# Fitting a minibinder to a Paracoccus BLUF protein

The target is a BLUF domain-containing protein from Paracoccus, possibly just one domain of it. Its binding site combines helices bearing aromatic and small nonpolar side chains with neighboring loops rich in arginine. An 87-residue minibinder meets this surface mainly through its first two helices.

Target sequence: MYLRPNGQSARRDRQMNTQAGTLRASTAGQLVSVLYRSHALLSRDAFEASGAPAQFAANNRLRGITGYLHIEDGMFYQHLEGEAGAIGPLWNAIAADPRHRDVTEIGGGAIATRRFDRWAMGYNASDHRSLFDWTARSGLSLKGRHYAQVLTAFLEYASAGARVPA

Starting binder: MSEEDRERNARIYDLVFELMKGMSEDEKEEFVAIVANLLGRMTSEQAASLAADLQALAAEAREKGFSKEEAARKLRNLLEEHEQRLN

The two are predicted to dock like this:
Amino acid sequence: MYLRPNGQSARRDRQMNTQAGTLRASTAGQLVSVLYRSHALLSRDAFEASGAPAQFAANNRLRGITGYLHIEDGMFYQHLEGEAGAIGPLWNAIAADPRHRDVTEIGGGAIATRRFDRWAMGYNASDHRSLFDWTARSGLSLKGRHYAQVLTAFLEYASAGARVPA
Amino acid sequence: MSEEDRERNARIYDLVFELMKGMSEDEKEEFVAIVANLLGRMTSEQAASLAADLQALAAEAREKGFSKEEAARKLRNLLEEHEQRLN
């Protein structure tokens, strides 16, 4: 059961911003994805130093979840894939994680195949394939009706050469 | 998906960006969305075929110099052909 997020003080800036219908409509064994963005509350270096990448990778491996996390300019962008029964609980945990705020679901739903199946959690180790450069080269803004697909395209593009936590 | 597959998919986006240079933002967004949808549905072999066709089209565009309208038409036809093969 999801609680609706409300505008809050700094102590309550972690907000659950989920579209409950997408994940609840899926059967537990159905392959699904979720794509979200959030405001990071720590730098990439602090995130790495915390051990979070390895922890997330270990937990995701146990649950058959794969995905890619892009960290840039104080934002997290993440695509996760797995069976709906595994993704649902993970999505709830992501919404409550104190390492970010304003978690916003951009897209999701049933998928036929995984895009990031090599990693339990891949992530960008550098700004080699940055969202800023990608938008400048393409001339695209992330404001159109195809935002979810465009962001997915960027994440797929950026994941080439991504680092895998130990 | 192998690291080689991911590098190929990144090259596919680079080729699409090259081909859509000069098009409107709405048209570019539409093409990128189409490619992203296709890649999410393709096998490794199907995506390799798409990459080869895009490489050839980009090479033709460099050699002949397509107008924006011709590039859009050829890119759309190529993507539609690949989508129909997914059945």

Nothing here is measured in a lab: both the structures and the effects on binding are computed. Each variant is built on the current lead and compared with it, beginning with the starting design.

## Helix 1 and the surface around the target's Tyr157

What happens on changing the binder's Tyr13 to Arg? Predicted binding falls sharply. Tyr13, on helix 1, lies against the target's Ala153, Glu156 and Tyr157 and hydrogen-bonds to Glu156. Arginine could in principle pair with that glutamate, but the variant cannot be placed reliably on the target, perhaps because the ring's packing is gone.

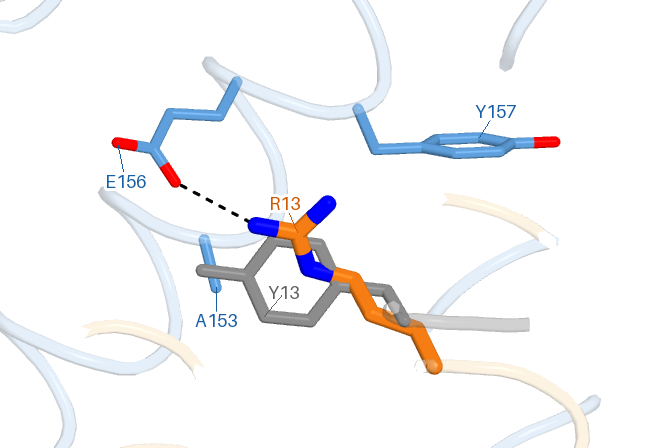
Tyr13 to Arg, with the old side chain in gray, the new one in orange, and the target's Ala153, Glu156 and Tyr157 in blue. Dashes in these pictures mark polar contacts in a single prediction; the text follows the consensus of the predictions, so the two can differ.

How does Tyr13 to Lys fare? Predicted binding is greatly reduced, and no dependable binding arrangement emerges. A flexible, charged chain seems a poor substitute for a flat ring on this patch.

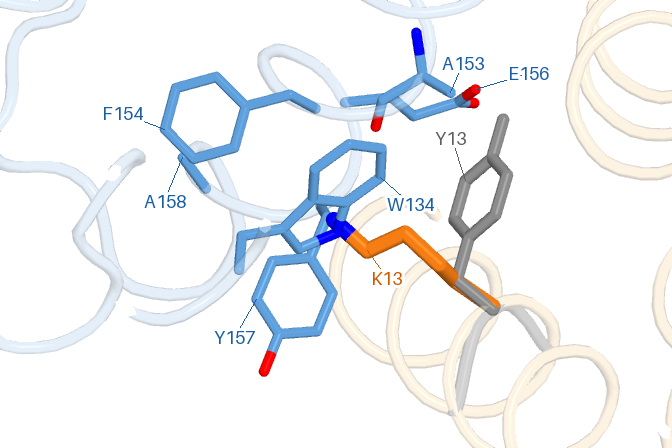
Tyr13 to Lys, overlaid on the earlier design's pose, near target residues including Ala153, Glu156 and Tyr157.

What about the next binder position, Asp14 to Ile? This edit reduces predicted binding. Aspartate forms a salt bridge with the target's Arg137, whereas isoleucine finds no lasting partner. The binder's Met1 and Asn9 also lose packing contacts, but the missing charge pair is the simplest explanation.

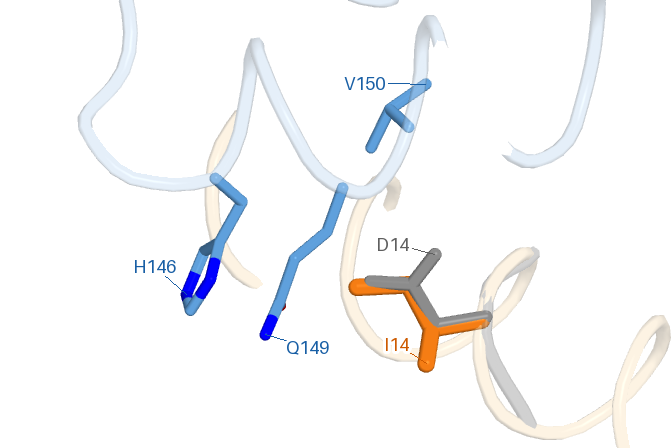
Asp14 to Ile, with the old binder overlaid on the new pose and the target's His146, Gln149 and Val150 drawn.

What does Ala10 to Asp do, one helical turn earlier? It cuts predicted binding severely and leaves the binder's placement uncertain. Alanine's methyl group rests on the target's Tyr157. A carboxylate there would probably have to shed water in a snug spot against an aromatic ring, which is costly.

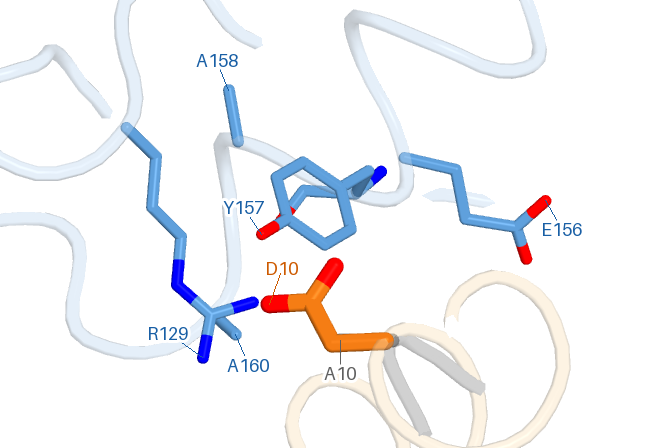
Ala10 to Asp, overlaid on the earlier design's pose, near target residues including Arg129, Glu156 and Tyr157.

How does the design respond to Glu7 to Gln, near the start of helix 1? Predicted binding improves greatly, and this variant becomes the current lead. A salt bridge to the target's Arg129 gives way to a hydrogen bond with the same residue. Elsewhere, the binder's Glu29 gains a hydrogen bond to the target backbone at Arg145, while Met1 comes off the target's Arg115. A neutral amide may be cheaper to bury partly than a carboxylate, though the contacts alone do not explain so large a gain.

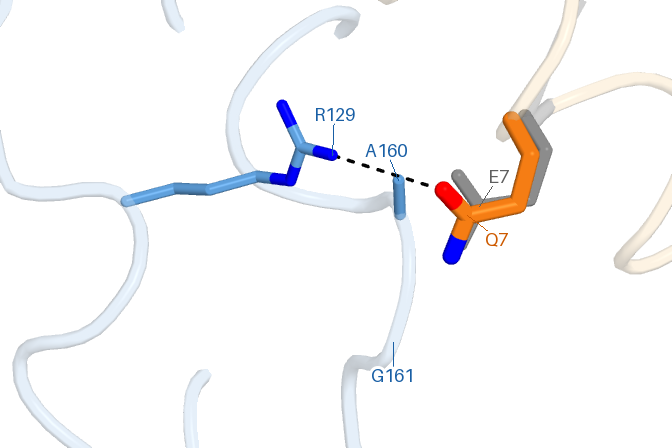
Glu7 to Gln beside the target's Arg129, Ala160 and Gly161.

With Gln7 in place, what comes of the binder's Tyr13 to Asn? Predicted binding drops steeply, with no trustworthy pose to inspect. Asparagine can form hydrogen bonds, but it is probably too short to cover the target's Ala153 and Tyr157 while reaching Glu156 as tyrosine does.

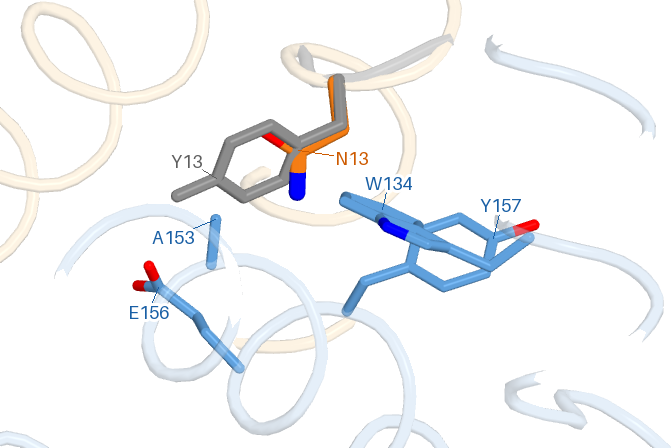
Tyr13 to Asn, overlaid on the earlier design's pose, with the target's Trp134, Ala153, Glu156 and Tyr157.

## The target's His146 loop and the helix that follows

Over on the binder's helix 2, what is the effect of Glu29 to Leu? The result is a large reduction in predicted binding. Glutamate sits against the target's Gly144, His146 and Val150 and hydrogen-bonds to the backbone of Arg145. Leucine touches His146, Gln149 and Val150, but its side chain cannot form that bond. The whole binder shifts, and its distant Glu3 and Arg6 lose hydrogen bonds to the target backbone, suggesting that Glu29 helps set the pose.

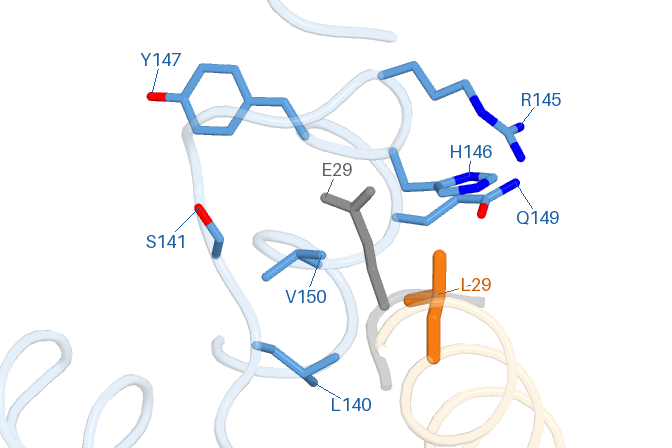
Glu29 to Leu among target residues including Arg145, His146, Gln149 and Val150.

How does the binder's Tyr13 to Lys behave now that the current lead carries Gln7? Predicted binding is again much reduced, and the complex is too uncertain for new contacts to be read. Gln7 apparently cannot make up for taking the ring off the target's Ala153, Glu156 and Tyr157.

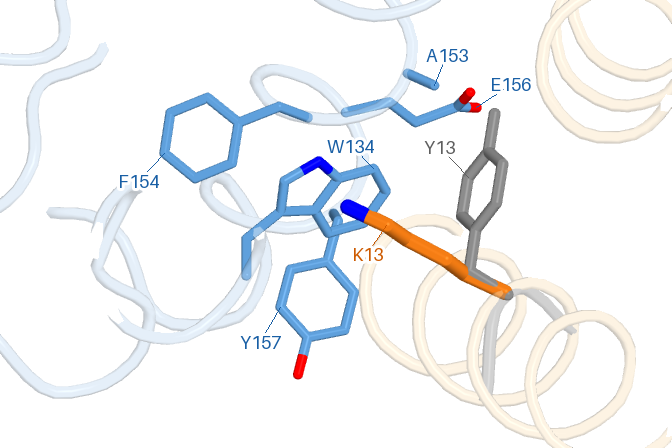
Tyr13 to Lys, overlaid on the earlier design's pose, with the target's Trp134, Ala153, Phe154, Glu156 and Tyr157.

What follows from Asn9 to Glu on helix 1? Predicted binding suffers heavily. Asparagine both touches and hydrogen-bonds to the target's Glu156, while the variant has no convincing pose. Replacing a hydrogen-bond donor with a negative charge beside another carboxylate plausibly turns attraction into repulsion.

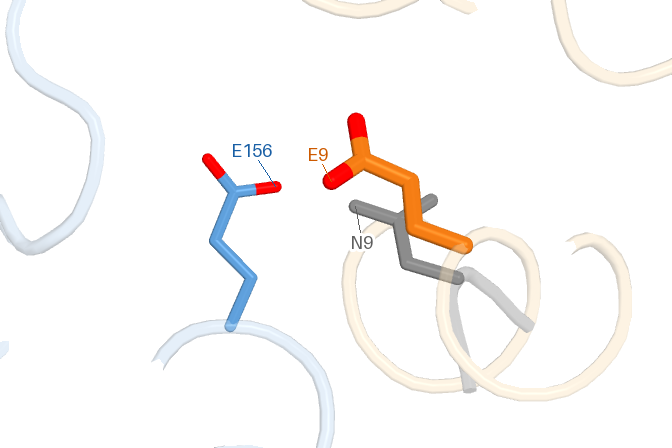
Asn9 to Glu, shown with the target's Glu156.

## The middle of helix 1

What does the extra methylene of Asp14 to Glu do for the binder? It improves predicted binding, so Glu14 joins Gln7 in the current lead. Where aspartate pairs only with the target's Arg137, glutamate forms salt bridges with Arg129 and Arg137 and lies against Arg137 and Tyr157. Given the isoleucine result, this position seems to favor negative charge with enough reach. The binder's Met20, Lys28 and Val32 also gain packing, while its Arg6 and Glu25 give up hydrogen bonds.

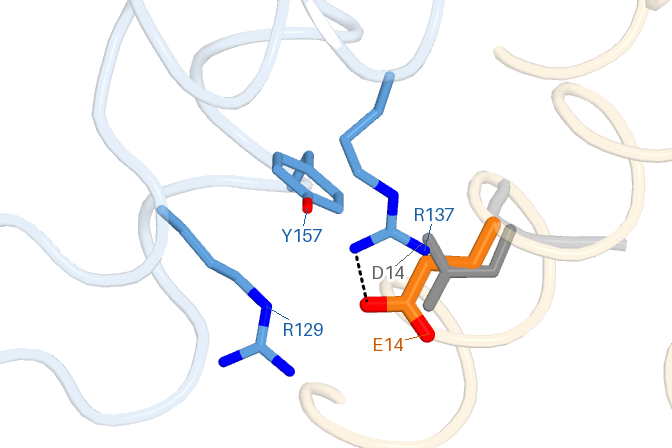
Asp14 to Glu with the target's Arg129, Arg137 and Tyr157.

How does the binder take a nonpolar edit, Tyr13 to Ile? Predicted binding is far lower. Isoleucine still meets the target's Ala153 and Tyr157, but both the packing and the hydrogen bond with Glu156 disappear. Taken with the charged and polar replacements, this suggests that tyrosine's value lies in combining a broad ring with a well-placed hydroxyl.

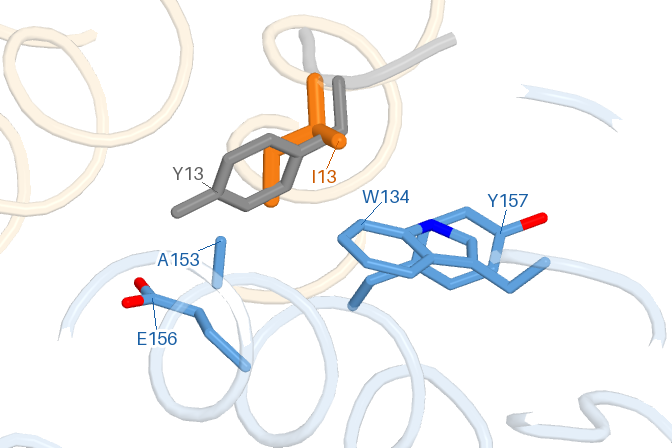
Tyr13 to Ile beside the target's Trp134, Ala153, Glu156 and Tyr157.

## Helix 2 and the edges of the interface

What happens with the shorter acid of Glu29 to Asp? Predicted binding is strongly reduced. In the current lead, the binder's Glu29 hydrogen-bonds to the target backbone at Gly144, Arg145 and His146. Aspartate still touches His146 and Val150 but bonds to the backbone of Ser141 instead, and the binder's Glu14 loses its salt bridge to the target's Arg137. Alongside the leucine result, this implies that the loop needs an acceptor held at glutamate's length.

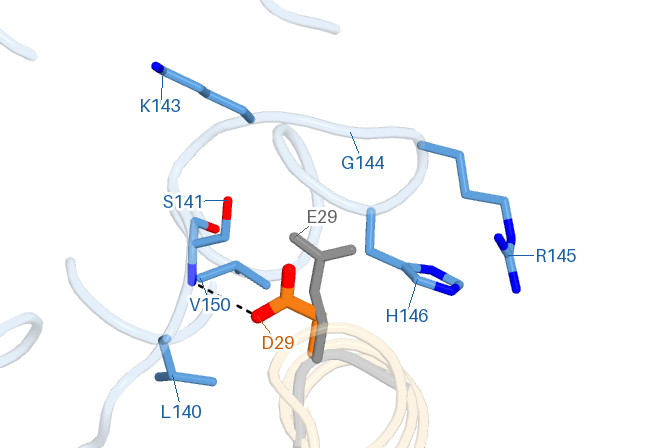
Glu29 to Asp among target residues including Ser141, Gly144, Arg145 and His146.

One turn along helix 2, what does Ala33 to Leu bring? Predicted binding is essentially unchanged, and the current lead keeps alanine. Leucine retains the contacts with the target's His146 and Gln149 and adds Val150. There appears to be room for it, but losses elsewhere, including the packing of the binder's Tyr13 against the target's Glu156, may offset the gains.

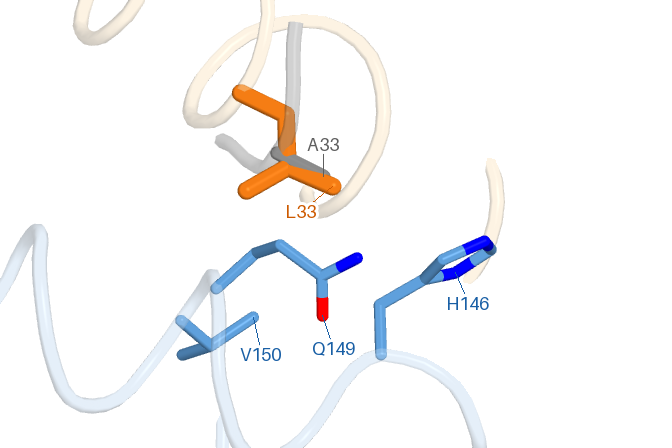
Ala33 to Leu with the target's His146, Gln149 and Val150.

What about Glu30 to Leu on the same helix? Predicted binding stays about level, so the edit is not kept. Either side chain only grazes the target's His146, which probably explains why the chemistry matters so little here.

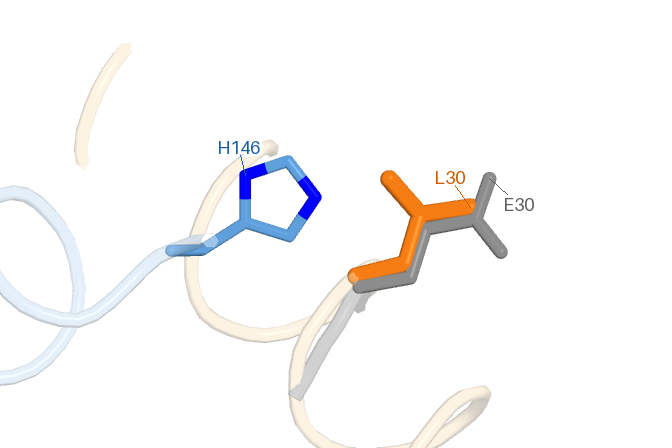
Glu30 to Leu, shown with the target's His146.

Back on helix 1, how does Gln7 to Phe turn out? Predicted binding is reduced by a wide margin, and glutamine stays. Phenylalanine leans on the target's Ala160 but gives up the hydrogen bond to Arg129, and the binder's Glu14 and Phe17 stop packing against the target's Arg137. Comparing glutamate, glutamine and phenylalanine suggests that this position suits a side chain that is polar but uncharged.

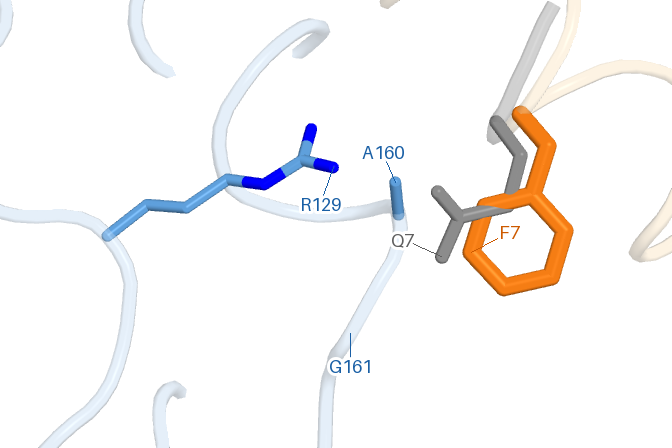
Gln7 to Phe beside the target's Arg129, Ala160 and Gly161.

## The whole interface

The best design overall carries Glu7 to Gln and Asp14 to Glu. Its predicted binding is greatly improved over the start, and its interface is modelled with confidence.

Final binder: MSEEDRQRNARIYELVFELMKGMSEDEKEEFVAIVANLLGRMTSEQAASLAADLQALAAEAREKGFSKEEAARKLRNLLEEHEQRLN

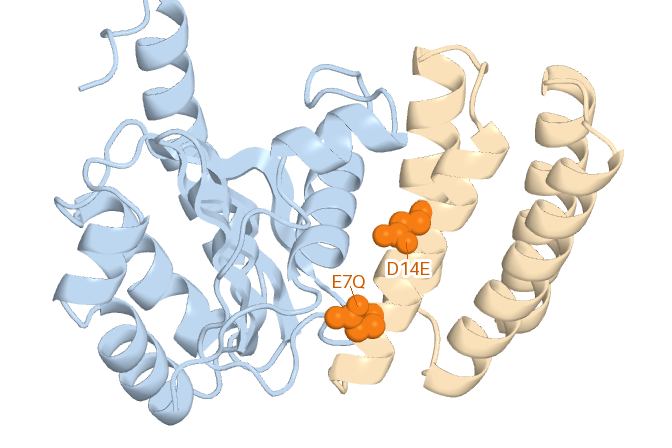
The final complex, with the target in pale blue, the binder in pale orange, and the edited Gln7 and Glu14 side chains as orange spheres.

On the binder's helix 1, the predictions favor tyrosine at position 13, covering the target's Ala153 and Tyr157 while bonding to Glu156. Around it, they favor a small alanine at 10, neutral amides at 7 and 9 for the target's Arg129 and Glu156, and a glutamate at 14 long enough to span Arg129 and Arg137. On helix 2, they favor glutamate at 29 to hold the target's backbone from Gly144 to His146. The binder's Phe17 and Val32 add nonpolar packing around the target's Trp134, though no variant tests them.

Positions 30 and 33 accept leucine without a clear predicted gain. The edits to avoid, by these predictions, are those that remove the ring at 13, put an acid at 9 or 10, shorten the acid at 29, or trade the polar contacts at 7, 14 or 29 for hydrophobic bulk.